The target was dynein light chain roadblock: MAEVEETLKRIQSQKGVQGIIVVNSEGIPIKSTVDNSTTVQYAGLMHSFIMKARSTVRDIDPQNDLTFLRIRSKKNEIMIAPDKDYFLIVIQNPTE

The starting antibody Fv, with its heavy chain (HC) and light chain (LC) each numbered sequentially, was: VH: QVQLVQSGAEVKKPGASVKVSCKASGYTFSDHHMNWVRQAPGQGLEWMGWIYPGYGRTDYAQKVQGRVTMTADTSTSTAYMDLRSLRSDDTAVYYCARADIGDGLQVMDVWGQGTTVTVSS VL: DIVMTQTPLSLSVTPGQPASISCKSSQSLTFNNGYTFLYWYLQKPGQPPQLLIYEASKRFSGVPDRFSGSGSGTDFTLKISRVEAEDVGIYYCMQTLSKPYTFGQGTKVEIK

Predicted structure:
């Protein structure tokens, strides 16, 4: 909790952040800075994606664990990070 | 208890501007969308837009885009809706409405008492 | 804009009898992940709107169980199993799938 809140405050202050969505372990939104439909769309898609990425990392090396996933496209970059009981989804401008 | 208290009634002439305030209490103001919805006399409800106070991020209905500015002062937990270039069809009761997340979906669950704005020549 | 069409626009009900209100949207409000962006509000005389139902069928906290919502896609219904005097007012459906968020025209419910 405290670590999640500290991370959110740090990310909220970063330049280029378009939106932040926090989801529980089941992918259900609990906090969002964006509109309703974008919130639930990103939550469902990104939760499915990070769960697959997490299992992939573990299948390659059972002693490893995913710390974050970053997806860069023409229009934005999406960062997804697990944090204990929550997943953090950040929508931001593409870097460089 | 969550409470939204709005500023008092306004009478304006066409071409003027109006700024309605909405003071929030009982929750973390910066972490919830604040919506603005208006209702012309004898008419239905019309959504105008929202602000997310923690970022100052806004999203406006196209019909009022260019004439509306929504702002928030997190130090006083107060949201503002500034509507410019008023017309007679802007005569309405203006509501602020806080959004919360209920089971994954954002809902406008608490509304202010409304502010009557009358635009007449 | 998503157009929300309510029927009937007015309803007179004998106390204790059921009431039913239809809301139709110009496009589907249901995402492929199951979320439905449909809400029901009641505006009692002289009051701001109050939330009754969200996600088409979920009762908001404190709403009596005589209120129920159903439907998916484009067709939605609000039912009141036994209308009471305190249920008088104008009922609105509303969507948040896309901006602008839009409301139906309203259904005025009266006791006869």
């Amino acid at each position: 909790m405290a670590e999640v809140e500290e991370t959110l405050k740090r990310i909220q202050s970063q330049k280029g952040v378009q939106g932040i969505i926090v989801v529980n372990s089941e992918g259900i939104p609990i906090k969002s800075t964006v509109d309703n439909s974008t919130t639930v769309q990103y939550a469902g898609l990104m939760h499915s994606f990070i769960m697959k990425a997490r299992s992939t990392v573990r299948d390659i090396d059972p002693q490893n664990d995913l710390t974050f996933l970053r997806i860069r496209s023409k229009k934005n970059e999406i960062m997804i990070a697990p944090d204990k009981d929550y997943f953090l989804i950040v929508i931001q401008n593409p870097t460089e | 208890q969550v409470q939204l208290v709005q500023s008092g009634a306004e009478v304006k002439k066409p071409g003027a501007s109006v700024k309605v305030s909405c003071k929030a209490s009982g929750y973390t103001f910066s972490d919830h969308h604040m919506n603005w919805v208006r209702q012309a006399p004898g008419q239905g409800l019309e959504w105008m837009g929202w602000i997310y106070p923690g970022y100052g991020r806004t999203d406006y209905a196209q019909k009022v885009q260019g004439r509306v500015t929504m702002t928030a002062d997190t130090s006083t937990s107060t949201a503002y809706m500034d509507l410019r270039s008023l017309r007679s069809d802007d005569t309405a009761v203006y509501y602020c409405a806080r959004a919360d997340i209920g089971d994954g979906l954002q809902v406008m669950d608490v509304w202010g008492q409304g502010t009557t704005v009358t635009v007449s020549s | 804009d998503i157009v929300m069409t309510q029927t009937p626009l007015s309803l007179s009900v004998t106390p204790g009898q059921p009431a039913s209100i239809s809301c139709k949207s110009s496009q589907s409000l249901t995402f492929n992940n199951g979320y439905t962006f449909l809400y029901w509000y009641l505006q009692k005389p002289g009051q701001p709107p109050q939330l009754l139902i969200y996600e088409a069928s979920k009762r908001f906290s404190g709403v009596p169980d005589r209120f129920s919502g159903s439907g998916s896609g484009t067709d939605f219904t609000l039912k009141i199993s036994r209308v009471e005097a305190e249920d008088v007012g104008i009922y609105y459906c509303m969507q948040t799938l896309s901006k602008p968020y839009t409301f139906g025209q309203g259904t005025k419910v009266e006791i006869k």

All structures and binding outcomes here were computed, and none was checked by experiment.

Incorporating HC Trp50His + Tyr52Thr was predicted to reduce affinity sharply. HC Trp50 had rested on target Val34 and Asp35, and HC Tyr52 on target Thr33. With both rings replaced, the mutant could not be placed reliably, suggesting that this stretch needed broad aromatic cover.

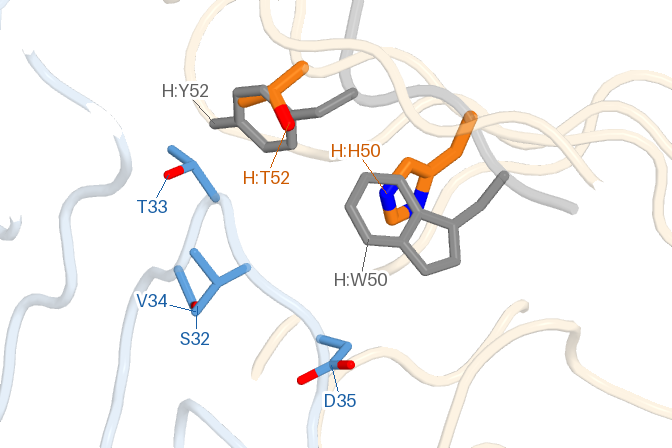
HC Trp50His + Tyr52Thr beside target Thr33, Val34 and Asp35, with old side chains gray, new ones orange and target residues blue. Here and below, any dashes link polar atoms that lie close in one sampled model; the discussion ignores those that don't recur across predictions.

HC Arg57Gln + Ile101Phe made modelled binding little different, so the parent sequence stayed. The phenylalanine kept isoleucine's contacts with target Pro29, Ile30 and Lys31 and added Ser32 and Thr39. However, the glutamine dropped a hydrogen bond to the target's Gln18 backbone, and HC Trp50 left target Val34. Gains and losses may have cancelled.

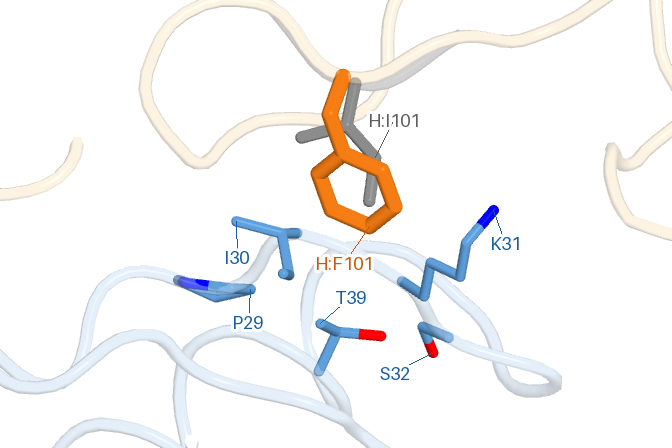
HC Ile101Phe with target Pro29 to Ser32 and Thr39.

Against the parent sequence, HC Arg57Tyr + Gly104Arg was predicted to underperform badly. The tyrosine bonded to the backbone of target Val17 instead of Gln18. The new arginine found no stable partner where glycine had skimmed target Ile28, Pro29 and Val40. HC Ile101 also lost target Pro29, so added bulk may have disturbed the loop.

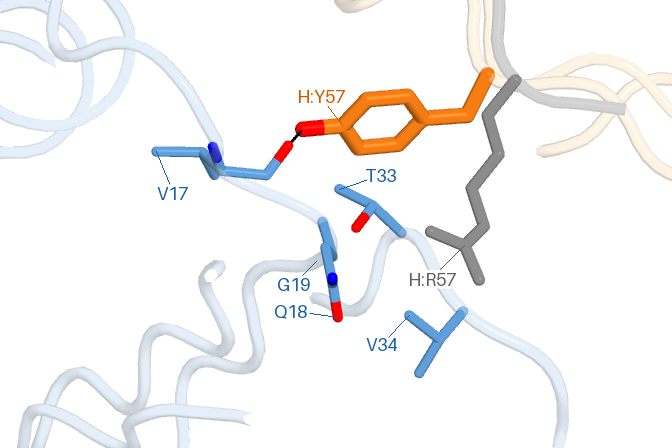
HC Arg57Tyr near target Val17, Gln18 and Thr33.

The LC Phe31Gly + Thr96Arg mutant was expected to bind far less tightly, and it yielded no trustworthy complex. The phenylalanine had lain against target Ser37 and Gln41, while the threonine had hydrogen-bonded to target Asn36. Lost packing, crowding by the long arginine, or both could have been responsible.

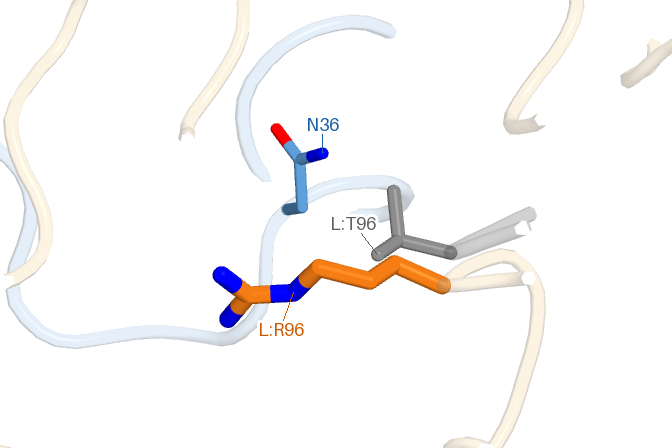
LC Thr96Arg beside target Asn36.

Introducing HC Asp103Trp + Leu105Asn lowered predicted affinity. Both original residues had only grazed the target. Tryptophan now covered target Pro29, Ile30, Thr39 and Val40, and asparagine bonded to the target backbone at Ser32 and Val34. But the antibody shifted, breaking the salt bridge from HC Asp31 to target Lys31 and the hold of HC His33 on target Val34, which apparently outweighed the gains.

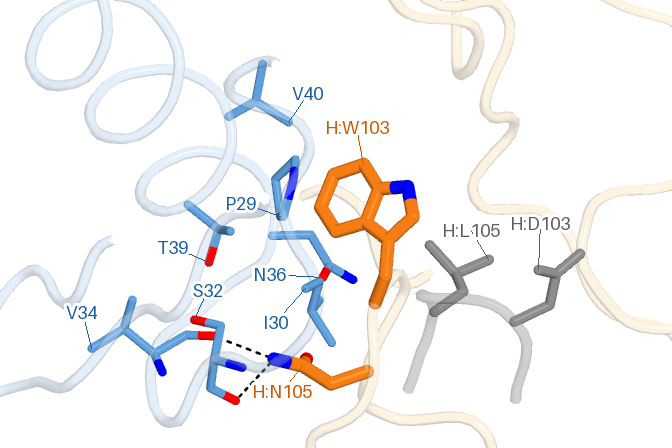
HC Asp103Trp + Leu105Asn near target Pro29, Ile30, Ser32 and Val34, with the old binder overlaid on the new pose.

HC Tyr55Lys + Arg57Asn made computed binding stronger, and this mutant became the parent sequence. Where tyrosine had leaned on target Gln12 and Val17, lysine hydrogen-bonded to their backbones, plausibly because its flexible amine suited exposed carbonyls. The shorter asparagine bonded to the backbone of target Thr33 instead of Gln18, and HC Gly54 gained a backbone bond to target Gln12.

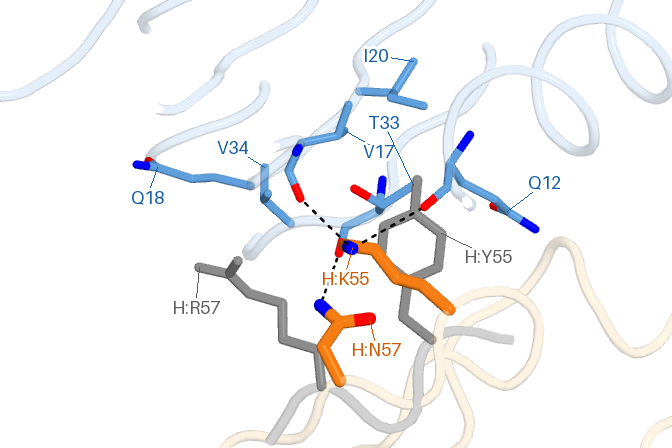
HC Tyr55Lys + Arg57Asn with target Gln12, Val17, Gln18 and Thr33.

HC Tyr52Gln + LC Phe31Tyr fell far behind this new parent sequence in the predictions. Glutamine scarcely reached target Thr33, where the ring had sat. The LC tyrosine moved from target Ser37 and Gln41 to Pro29 and Val40, bonding to the Val40 and Gly44 backbones. The antibody shifted, again losing its salt bridge to target Lys31.

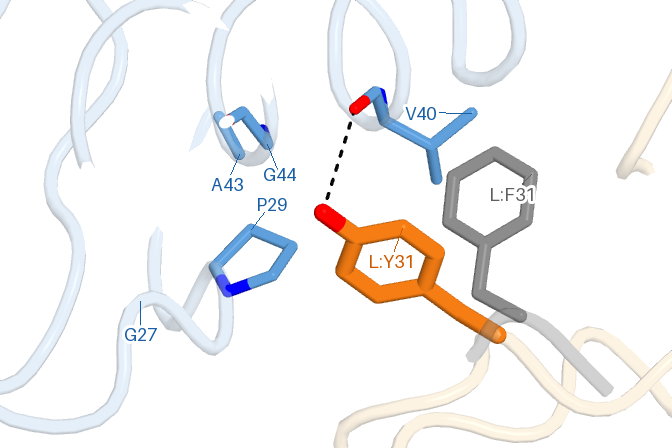
LC Phe31Tyr near target Pro29, Val40 and Gly44, with the old binder overlaid on the new pose.

The LC Phe31Leu + Leu97Phe mutant was modelled as binding much less tightly. Leucine touched target Val40 and Gln41 rather than Ser37 and Gln41, and LC position 97 kept its backbone bond to target Ser37. These small changes did not explain so large a drop.

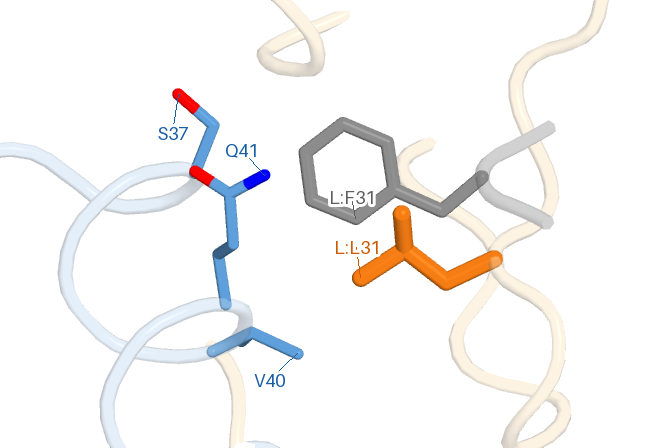
LC Phe31Leu with target Ser37, Val40 and Gln41.

Incorporating HC Tyr52Ser + HC Ile101Phe + LC Phe37Gln cut predicted affinity steeply and left the binding geometry uncertain. The swaps removed one ring from target Thr33 and another from target Asn36, Ser37 and Val40. Since HC Ile101Phe had been tolerated earlier, those missing rings were the likelier cause.

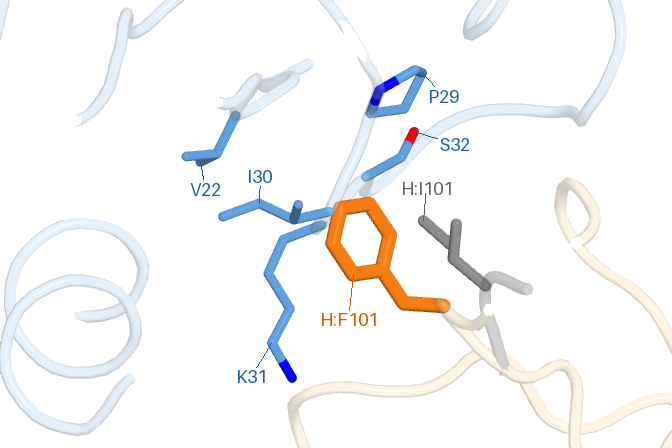
HC Ile101Phe near target Pro29 to Ser32, with the mutant overlaid on the earlier pose.

HC Thr28Tyr + Gln106Leu made modelled binding weaker. Tyrosine gained a hydrogen bond to target Lys9, where threonine had merely brushed Glu5. Leucine stayed against target Asn36 but lost glutamine's bonds to target Thr39 and the Val34 backbone, suggesting that this site preferred an amide to a hydrocarbon.

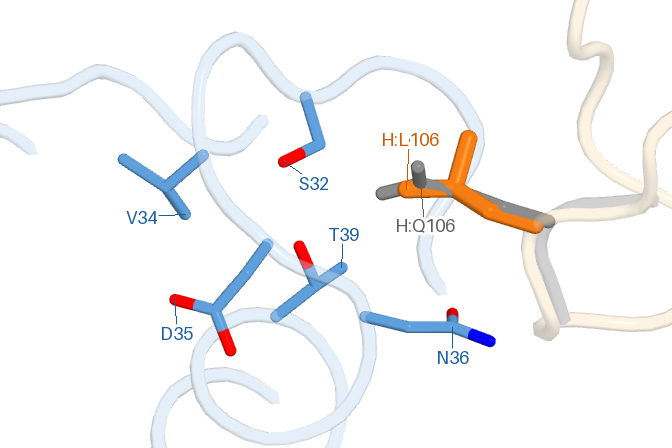
HC Gln106Leu with target Val34, Asn36 and Thr39.

Compared with the parent sequence, HC Ser30Ala + Gln106Pro was predicted to fare far worse, with no dependable placement. The serine had lacked a lasting contact, so suspicion fell on proline, which has neither glutamine's amide nor a backbone NH to offer around target Asn36.

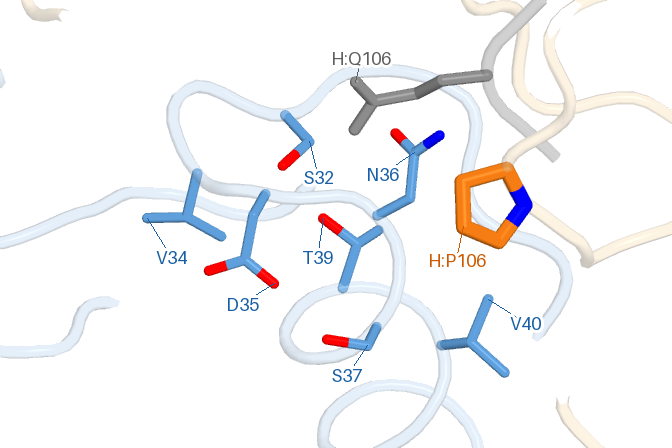
HC Gln106Pro among target Val34, Asn36 and Thr39.

The LC Tyr35Phe + Phe37Leu mutant was expected to bind far more loosely. LC position 35 spread from target Val40 onto Ile28 and Pro29, but the leucine hardly met target Asn36 and no longer covered Ser37 or Val40. HC Gln106 also lost its bond to target Val34. A flat ring at LC position 37 may have helped seat the target helix.

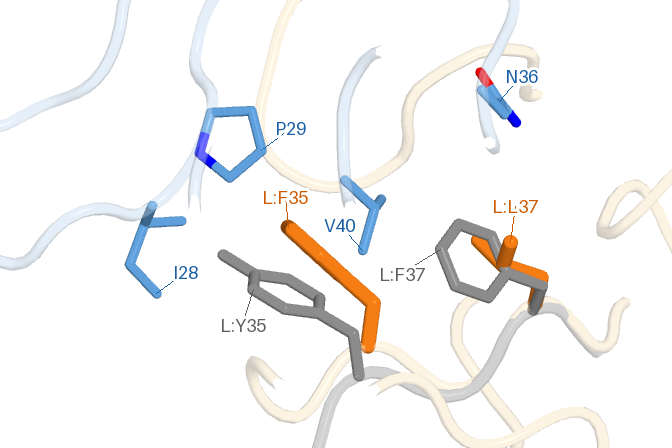
LC Tyr35Phe + Phe37Leu near target Ile28, Pro29, Asn36 and Val40, with the old binder overlaid on the new pose.

Introducing HC Gly54Leu + Lys55Asn greatly reduced computed affinity. Leucine pressed against target Lys9 and Gln12 but gave up glycine's backbone bond. Asparagine, perhaps too short, lost lysine's bonds to target Gln12 and Val17. HC Asp31 also switched its salt bridge from target Lys31 to Lys9.

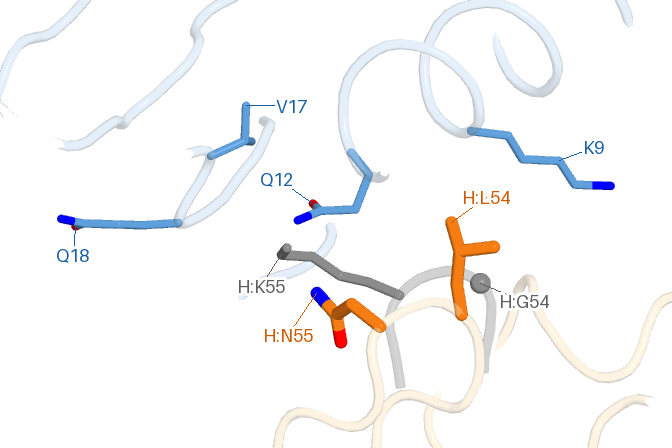
HC Gly54Leu + Lys55Asn with target Lys9, Gln12 and Val17.

HC Thr28Tyr + Tyr52Trp made predicted binding much weaker, and no convincing complex emerged. The threonine had been peripheral, whereas HC Tyr52 had sat on target Thr33. Tryptophan may have been too large there, although the paired swaps left that unproven.

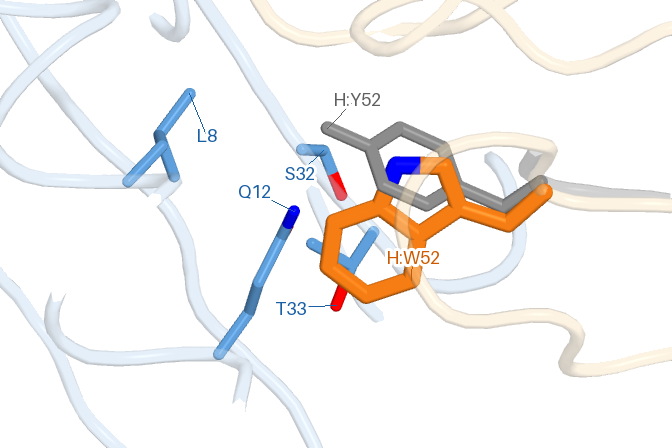
HC Tyr52Trp near target Leu8, Gln12 and Thr33, with the mutant overlaid on the earlier pose.

HC Ile101Met + LC Ala56Gly outperformed the parent sequence in the predictions, and both swaps were carried forward. Methionine lay on target Pro29 and Ile30, without isoleucine's Lys31 contact, while LC position 56 had no steady partner before or after. HC Leu105 gained packing against target Asn36, and HC Gln106 lost its bond to target Thr39. Flexible methionine may have fitted more easily, but the contacts gave no clear explanation.

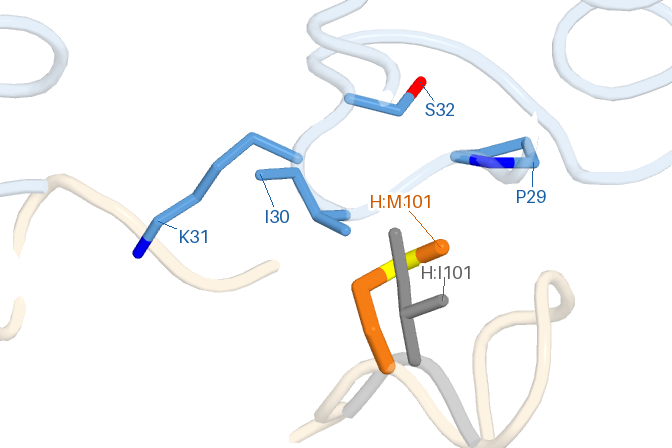
HC Ile101Met with target Pro29 to Ser32.

The HC Ser30Arg + Gly104Ile mutant was predicted to bind far less tightly and could not be positioned with confidence. Serine had only skimmed target Lys9, and glycine target Ile28, Pro29 and Val40. This second setback with a bulky residue at HC position 104 suggested that the loop needed glycine's small size or flexibility.

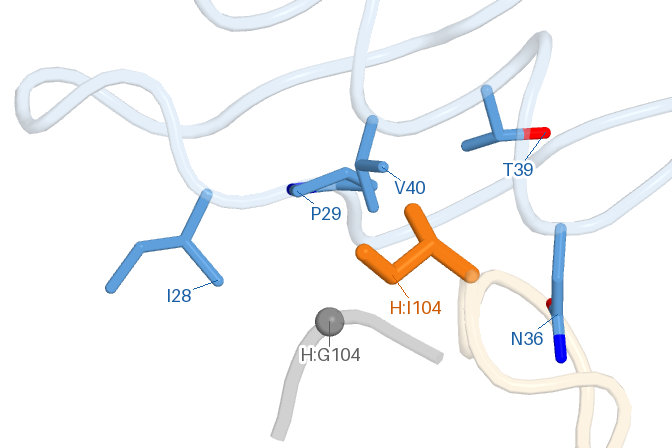
HC Gly104Ile near target Ile28, Pro29 and Val40, with the mutant overlaid on the earlier pose.

Incorporating HC Asp31Asn + Gly54Tyr + Lys55Ile reduced modelled affinity. Asparagine removed a negative charge near target Glu5, and both tyrosine and isoleucine settled against target Gln12. Yet isoleucine could not replace lysine's bonds to the target's Gln12 and Val17 backbones, which may have mattered more.

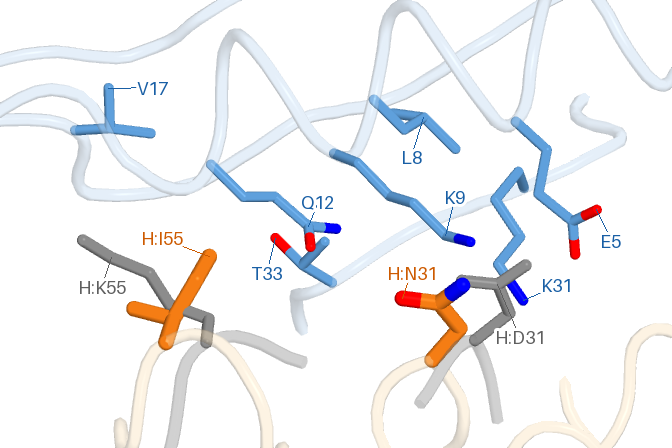
HC Asp31Asn + Lys55Ile with target Glu5, Gln12, Val17 and Lys31.

HC Gly102Leu + LC Phe31Leu + LC Thr96Asp made predicted binding stronger, and all three swaps were kept. HC position 102 had no steady contact either way. LC Phe31 had by now disengaged, and its replacement just brushed target Val40. Aspartate retained threonine's hydrogen bond and packing with target Asn36, and HC Gln106 regained target Thr39. A carboxylate may have accepted the Asn36 bond better, but no swap was tested alone.

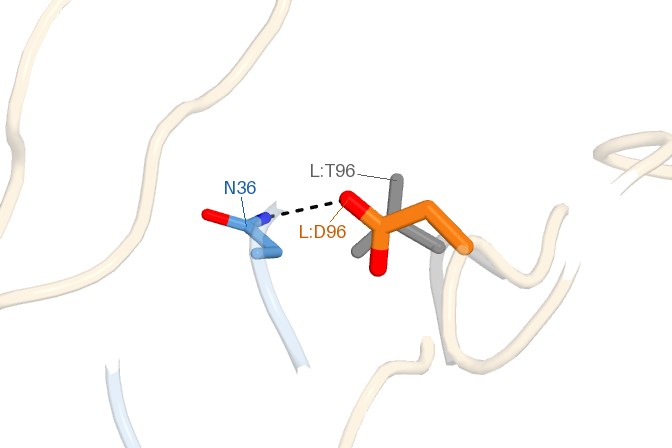
LC Thr96Asp beside target Asn36.

That mutant was the best overall, with a confidently modelled interface and far better predicted binding than the start. It carried HC Tyr55Lys + Arg57Asn + Ile101Met + Gly102Leu and LC Phe31Leu + Ala56Gly + Thr96Asp.

Its sequence was: VH: QVQLVQSGAEVKKPGASVKVSCKASGYTFSDHHMNWVRQAPGQGLEWMGWIYPGKGNTDYAQKVQGRVTMTADTSTSTAYMDLRSLRSDDTAVYYCARADMLDGLQVMDVWGQGTTVTVSS VL: DIVMTQTPLSLSVTPGQPASISCKSSQSLTLNNGYTFLYWYLQKPGQPPQLLIYEGSKRFSGVPDRFSGSGSGTDFTLKISRVEAEDVGIYYCMQDLSKPYTFGQGTKVEIK

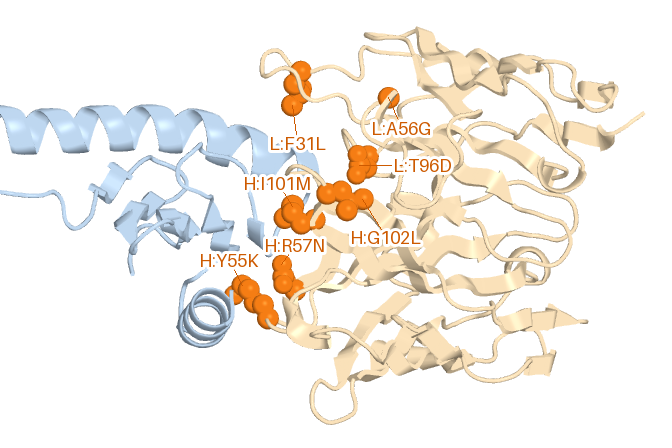
The final complex, with the target pale blue, the binder pale orange and the changed side chains as orange spheres.

The predictions favored a binder that surrounded target Asn36 with hydrogen-bonding partners: HC Gln106, LC Tyr39 and LC Asp96. They favored rings alongside, with HC His33, Trp50 and Tyr52 over target Thr33 to Asp35, and LC Tyr35 and Phe37 against the helix bearing target Val40. Polar HC Lys55 and Asn57 suited the target backbone at Gln12, Val17 and Thr33. Hydrophobic HC Met101 suited target Pro29 and Ile30, and acidic HC Asp31 paired with target Lys31.

Mutants fared worse when they replaced HC Tyr52, HC Lys55, HC Gln106 or LC Phe37, or added bulk at HC Gly54 or Gly104, although each such swap came with others. Extra contacts did not pay in these models when they pulled the antibody away from its existing hydrogen bonds and salt bridge.